The target is a CdiI immunity protein domain-containing protein from Burkholderiaceae, and the sequence used here may be a single domain of it.

Target sequence: MNSSERYPEMDRMFGIYFGQDFDLFGETVPEIVACYKKGSPYRYQELIQEMNSFRGEHPDDLDSAFEKDYGRDFDPKLWGYTTASFFDELKRLLSE

The starting design, a 92-residue minibinder: GPFLDFYTIEELKKMSKEDLGVIVIMALFDEGILSAKEAIAALEQLAEKIRYKSKVLEKAAERLLKIGEKENPEPNKDVIERAKEILKKVRQ

Backbone model:
Amino acid sequence: MNSSERYPEMDRMFGIYFGQDFDLFGETVPEIVACYKKGSPYRYQELIQEMNSFRGEHPDDLDSAFEKDYGRDFDPKLWGYTTASFFDELKRLLSE
Amino acid sequence: GPFLDFYTIEELKKMSKEDLGVIVIMALFDEGILSAKEAIAALEQLAEKIRYKSKVLEKAAERLLKIGEKENPEPNKDVIERAKEILKKVRQ
Repeated sequence: MNSSERYPEMDRMFGIYFGQDFDLFGETVPEIVACYKKGSPYRYQELIQEMNSFRGEHPDDLDSAFEKDYGRDFDPKLWGYTTASFFDELKRLLSE
Repeated sequence: GPFLDFYTIEELKKMSKEDLGVIVIMALFDEGILSAKEAIAALEQLAEKIRYKSKVLEKAAERLLKIGEKENPEPNKDVIERAKEILKKVRQ
């Protein structure tokens, strides 16, 4: 099972909402996440669980695993985050 | 057909960045990448930036309203209500 079949909400968040057209959804991380929540009011819990599962599967290689699967579309460092700190920030915003 | 087909190349070249944003949102919806609920949420956020002054936005909201009304197994009340609110504000 490839990452898109296993982690569909991560694909959506990082490939669409934080992809090349991210400014359609907002100018800042909180704005983009708010737009995602309004369009996906029940699926954001699945996103949180996917991020937890991805992180748990990559305890020693989170950065390289994330870059491999999502780095074509999105680089958290350009937004001022590590992969881990970006997951933490998303989980905080999604839980508000 | 696709929402983009409502516009000629010449019309697209004259559009503001924000109106082109509406076009892209509707293209993502037409391709099945965004759901109707996701598309309406993105349109709501963009509508605030353009202060609801857009005929392109009006046409997009009208399309999503009709789609919400025809959804199976039942109409999508959330999309319908939100599309109607955009239309109300655009037409003020």

The site on the target includes Arg12, Ile16, Tyr17, Asp23, Leu24, Phe25, Glu31, Cys35, Lys38 and Gly39 in helices, and Gly26, Glu27, Ser40, Pro41 and Tyr42 in loops. Structures and outcomes are computed, not measured: each effect comes from comparing how predicted interfaces score.

Each step makes one or more swaps in the reference, meaning the best design so far, which at first is the starting design.

Q: What does A41Y+A42M, in the binder's third helix, do?

A: It is expected to reduce affinity sharply. Binder Ala41 rests against target Lys38, and binder Ala42 against target Phe25, while the variant has no reliable placement. Alanine lets a helix approach closely, so larger side chains probably crowd the interface, though this step cannot separate their effects.

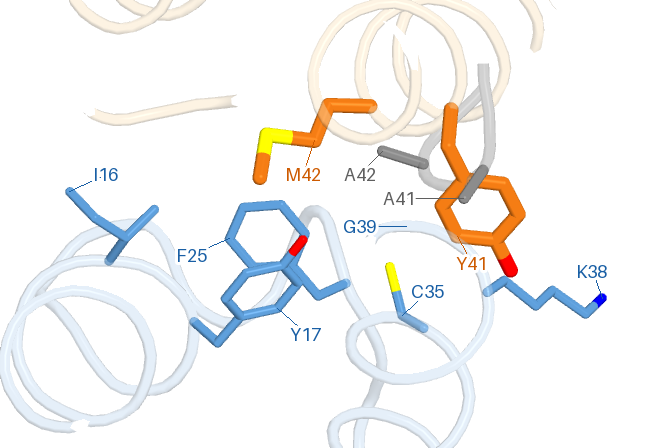
A41Y+A42M near target Phe25, Cys35 and Lys38, with old side chains gray, new ones orange and target residues blue. Each close-up shows one of several predicted models, with close polar atoms joined by dashes; the description keeps to bonds found in a majority of the models.

Q: How does K17R+K49N, in the second and third helices, fare?

A: It scores far below the reference. Binder Lys17 and Lys49 form salt bridges with target Asp23 and Glu27, respectively, and after the swaps the bound arrangement is uncertain. Arginine keeps the positive charge and asparagine does not, which makes K49N the more natural suspect, but an unproven one.

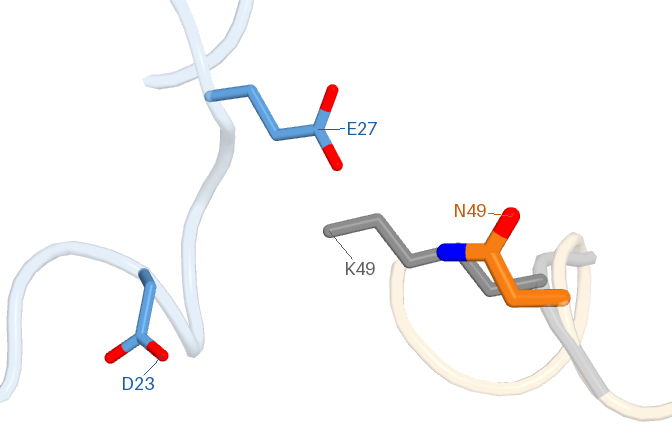
K49N laid onto the earlier design's pose, with target Asp23 and Glu27.

Q: What follows from K17Y+V24M, both in the second helix?

A: Predicted affinity falls steeply, and no dependable complex emerges. Tyrosine cannot reproduce the salt bridge from binder Lys17 to target Asp23, and methionine is longer and more flexible than the valine lying against target Leu24. Either swap could be responsible.

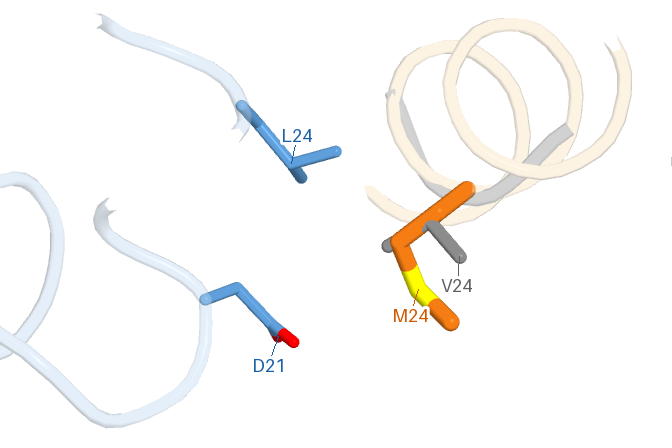
V24M overlaid on the earlier pose, beside target Asp21 and Leu24.

Q: What about V24I alone?

A: It scores about level with the reference, which is retained. Like valine, the isoleucine leans on target Leu24, although binder Glu38 loses its packing against target Arg12. The position seems to tolerate a similar branched hydrophobic residue without profiting from the extra carbon.

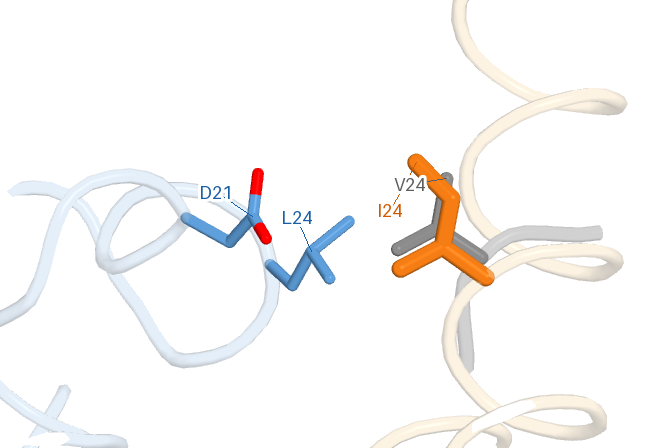
V24I with target Asp21 and Leu24.

Q: How does L34S, in the loop before the third helix, compare?

A: It scores far below the reference. Binder Leu34 sits against the ring of target Phe25, whereas the serine variant cannot be positioned with confidence. A small polar side chain presumably leaves this hydrophobic surface poorly covered.

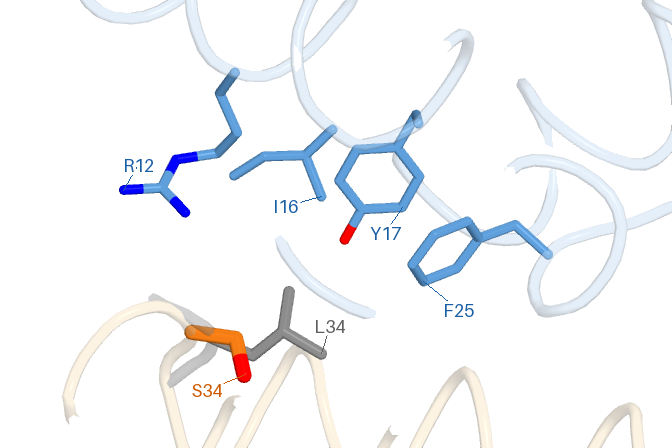
L34S superimposed on the earlier pose, with target Arg12, Ile16, Tyr17 and Phe25.

Q: What is the effect of A41L, in the third helix?

A: A large reduction in affinity is expected. The alanine's contact with target Lys38 gives way to an uncertain complex. Leucine is also hydrophobic, so size is the likely problem, and bulk at binder position 41 could be enough to explain the first step too.

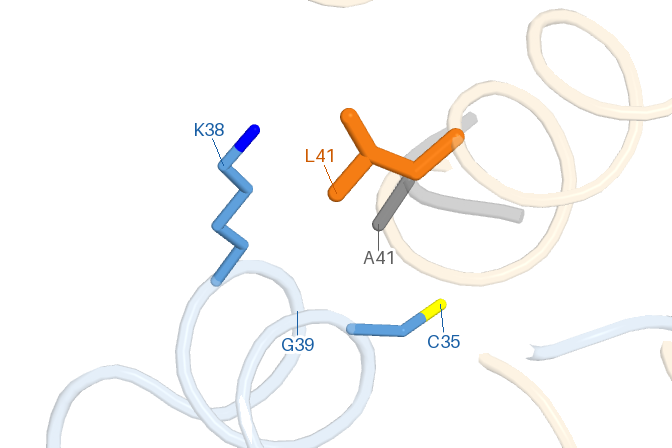
A41L beside target Cys35, Lys38 and Gly39.

Q: Where does G21Y+Q45Y, in the second and third helices, land?

A: Far below the reference. Binder Gly21 only grazes target Leu24, and binder Gln45 hydrogen bonds to the backbone of target Phe25. With both tyrosines present, the prediction settles on no trustworthy arrangement. One ring or both may be hard to accommodate.

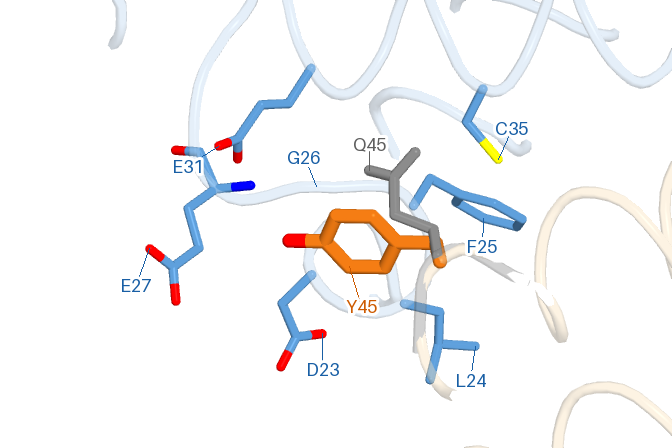
Q45Y laid onto the earlier pose, near target Leu24, Phe25, Gly26 and Glu27.

Q: What happens with S35N+E38W, in the loop and the third helix?

A: The pair is expected to reduce affinity greatly, and its placement is unreliable. Binder Ser35 hardly meets target Gly39, but binder Glu38 forms a salt bridge with target Arg12, hydrogen bonds to Tyr17 and Ser40, and lies against Arg12 and Gly39. Bulky, uncharged tryptophan probably dismantles this network, although its effect is not isolated.

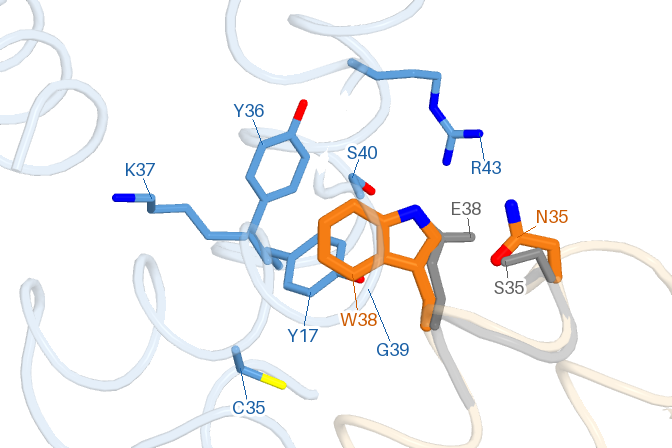
S35N+E38W overlaid on the earlier pose, with target Tyr17, Gly39 and Ser40.

Q: How does the loop swap L34V score?

A: It falls far below the reference, with no convincing bound structure. Valine is hydrophobic, but it is shorter than leucine and branches nearer the backbone. Together with L34S, this suggests that meeting target Phe25 takes reach and shape as well as nonpolar character.

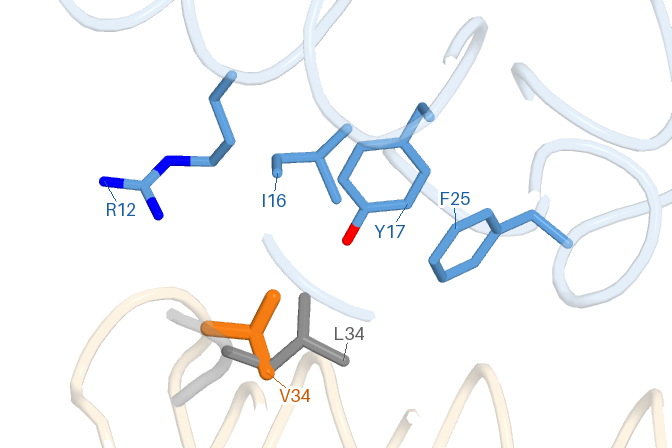
L34V with target Arg12, Ile16, Tyr17 and Phe25.

Q: What does E38W+K49H, both in the third helix, bring?

A: A steep drop in predicted affinity. The original residues pair with target Arg12 and Glu27, respectively, and the variant's contacts cannot be assigned reliably. Tryptophan is neutral and histidine mostly so, making lost charge pairing a plausible cause at either position.

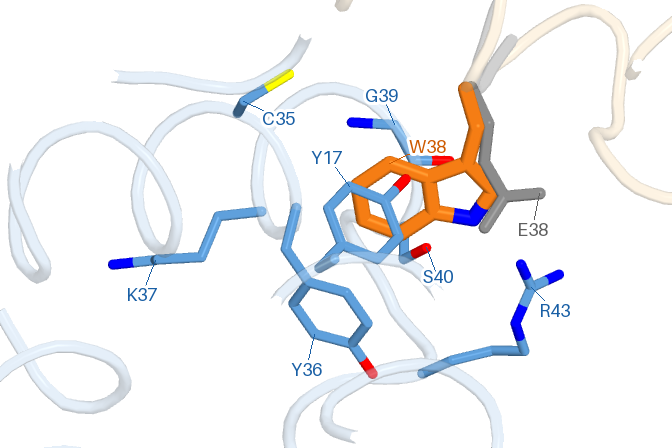
E38W superimposed on the earlier pose, near target Tyr17, Cys35, Gly39 and Ser40.

Q: How does K37F, early in the third helix, fare?

A: It scores far above the reference and becomes the new one. Phenylalanine lies against target Gly39 and Pro41, as lysine did, but a flat nonpolar ring probably suits this uncharged patch better. The gain comes even though binder Lys17 loses its salt bridge to target Asp23, and binder Glu38 loses its packing against target Arg12 and its hydrogen bond to target Ser40.

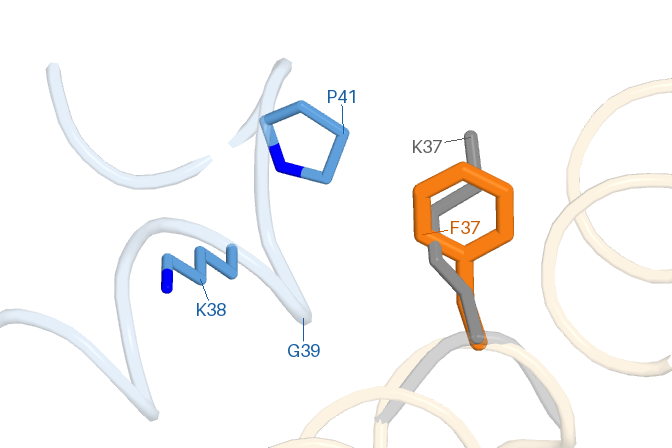
K37F beside target Lys38, Gly39 and Pro41.

Q: What follows from L28N, in the second helix?

A: It is expected to reduce affinity sharply, leaving the binder's placement in doubt. Binder Leu28 only brushes target Leu24, so the contacts do not explain a loss this large. The leucine may instead support the binder's own fold.

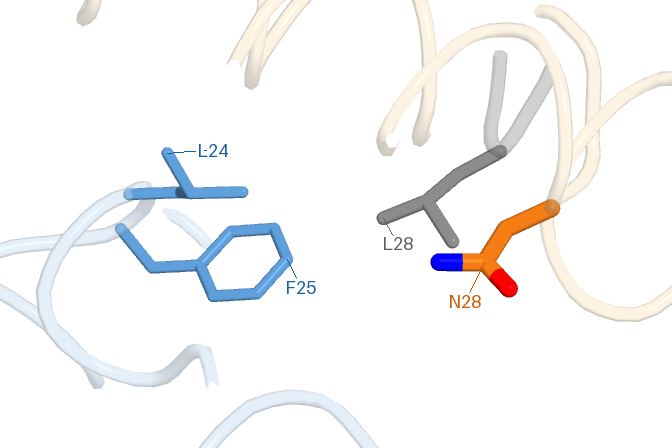
L28N with target Leu24 and Phe25.

Q: How does I25M+A42M, in the second and third helices, compare?

A: The variant scores far below the reference and yields no dependable complex. Binder Ile25 meets target Leu24, and binder Ala42 meets target Phe25. Methionine keeps both positions hydrophobic, so a mismatch of shape is the likelier cause, at one position or both.

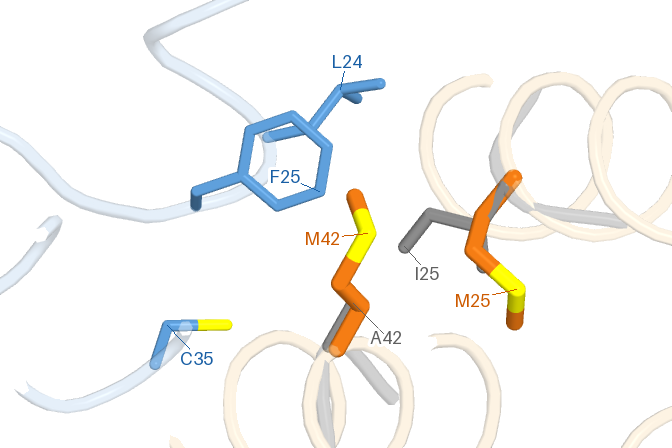
I25M+A42M laid onto the earlier pose, with target Leu24, Phe25 and Cys35.

Q: What is the effect of L34I, in the loop?

A: It scores below the reference. Leucine's contact with target Phe25 disappears, and isoleucine merely skims target Ile16. Because these side chains are isomers, the result points to the position of the branch. Serine, valine and isoleucine all fall short of leucine here.

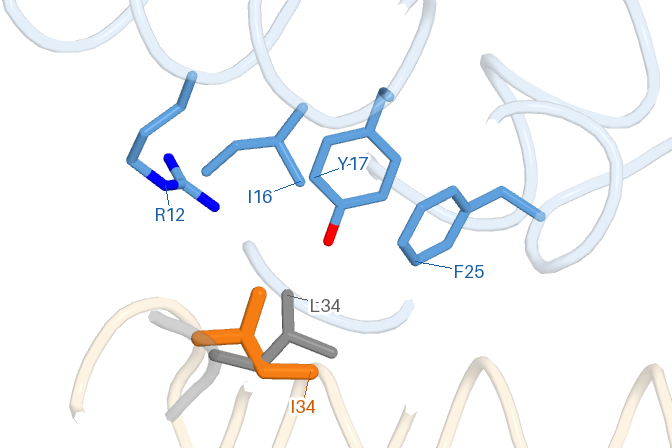
L34I near target Arg12, Ile16, Tyr17 and Phe25.

Q: Where does K49Y, in the third helix, land?

A: It scores far below the reference. Binder Lys49 forms a salt bridge with target Glu27, and with tyrosine in its place the binder cannot be positioned reliably. This swap isolates position 49 and suggests that its positive charge matters, which also fits the losses in the pairs containing K49N and K49H.

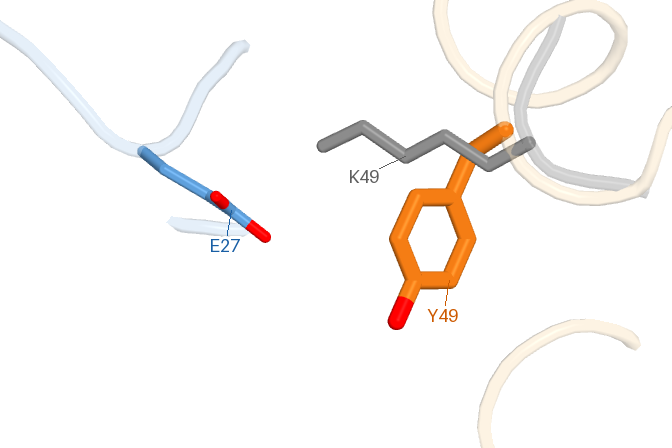
K49Y overlaid on the earlier pose, beside target Glu27.

Q: What happens with Q45Y+D78E, in the third and fifth helices?

A: The pair is expected to enhance affinity greatly, and it joins K37F in the reference. Binder Gln45, which hydrogen bonds to the backbone of target Phe25 and by now also touches Cys35, gives way to a tyrosine spread across target Leu24, Phe25 and Gly26. Binder Asp78 scarcely reaches target Tyr42, whereas the longer glutamate hydrogen bonds to it. Meanwhile, target Phe25 gains contact with binder Ile25 and loses it with binder Leu34.

Broader packing and longer reach may both help, but neither swap is tested alone. The earlier loss with G21Y+Q45Y may reflect G21Y, or the different design it was made in.

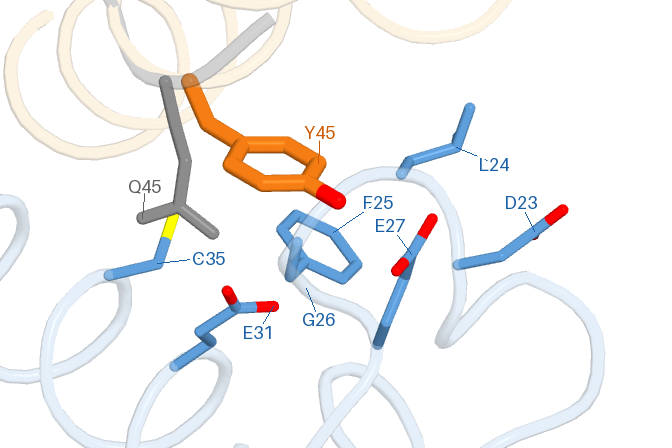
Q45Y with target Leu24, Phe25, Gly26 and Cys35.

Q: What does I25M, in the second helix, do on its own?

A: It is expected to reduce affinity sharply. Binder Ile25 lies against target Leu24 and Phe25, whereas methionine meets target Ile16, Tyr17 and Phe25, and the binder moves on the target. Binder Val24 comes away from target Leu24, binder Ala42 leaves target Phe25, and binder Glu38 loses its hydrogen bond to target Tyr17. The longer, unbranched side chain seems to find new partners at the expense of the surrounding fit.

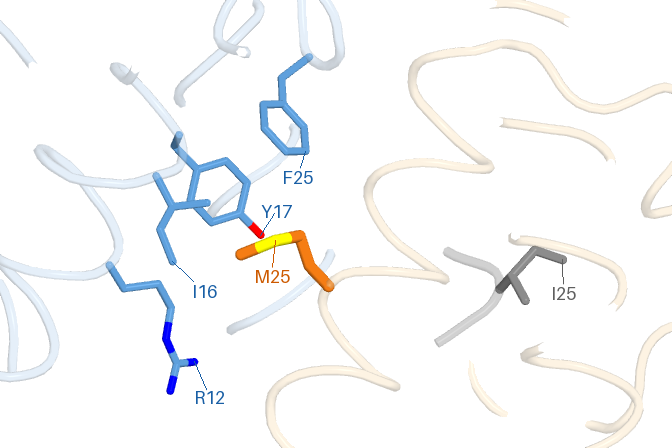
I25M with the old binder laid onto the new pose, near target Arg12, Ile16, Tyr17 and Phe25.

Q: How does G21K, in the second helix, compare?

A: It scores above the reference and is carried forward. Where glycine hardly reaches target Leu24, lysine rests against it and forms a salt bridge with target Asp23, the residue that binder Lys17 paired with before K37F. A hydrocarbon stem ending in a positive charge probably suits these neighboring nonpolar and acidic residues, a combination that the tyrosine tried earlier cannot offer. Elsewhere, binder Leu34 regains its contact with target Phe25 as binder Ile25 gives its own up, and binder Ile33 loses its packing against target Ile16.

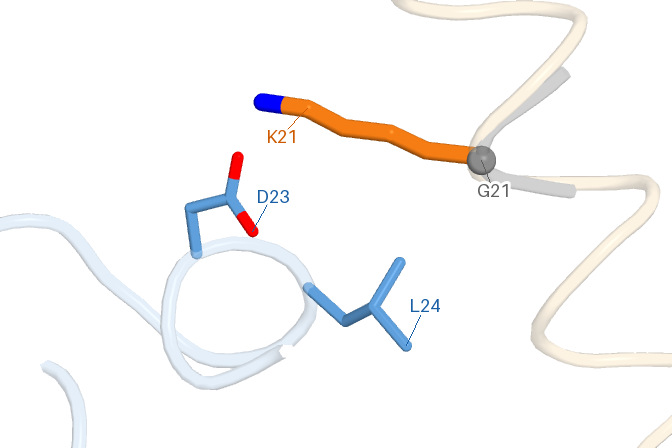
G21K beside target Asp23 and Leu24.

The best design overall carries G21K+K37F+Q45Y+D78E. It scores far above the starting design, and its interface is predicted with confidence.

Final sequence: GPFLDFYTIEELKKMSKEDLKVIVIMALFDEGILSAFEAIAALEYLAEKIRYKSKVLEKAAERLLKIGEKENPEPNKEVIERAKEILKKVRQ

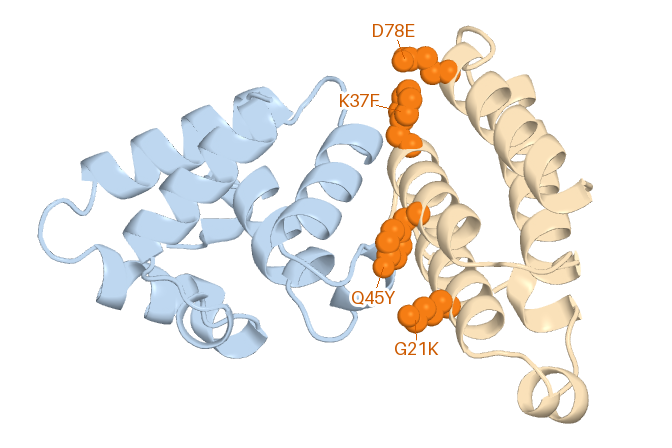
The whole final complex, with the target pale blue, the binder pale orange and the side chains that differ from the start shown as orange spheres.

Against this target, the predictions favor closely fitted nonpolar contact around target Leu24 and Phe25. Binder Val24 and Ile25 supply branched side chains against the first, binder Leu34 and Ala42 meet the second, and binder Tyr45 spans both. Position 24 accepts valine or isoleucine, while position 34 prefers leucine to every alternative tried. An aromatic ring is favored at binder position 37, where phenylalanine covers target Gly39, Pro41 and Tyr42, and a small residue at position 41, against target Lys38.

Around this core, they favor matching charges and hydrogen bonds: binder Lys21 with target Asp23, and binder Glu38 with target Arg12 and Tyr17. Binder Glu78 reaches target Tyr42, though its benefit is not separated from that of Tyr45. The backbone of binder Ile33 bonds to target Arg12, and binder Arg82 to the backbone of target Lys38, but neither position is varied. Lysine also looks worth keeping at binder position 49, although its salt bridge with target Glu27 is not among the final contacts.

The predictions disfavor bulk at binder position 41, methionine at 25, asparagine at 28, serine, valine or isoleucine at 34, and loss of the charge at 49. Tryptophan at 38 and methionine at 42 are also suspect, though each appears only alongside another swap.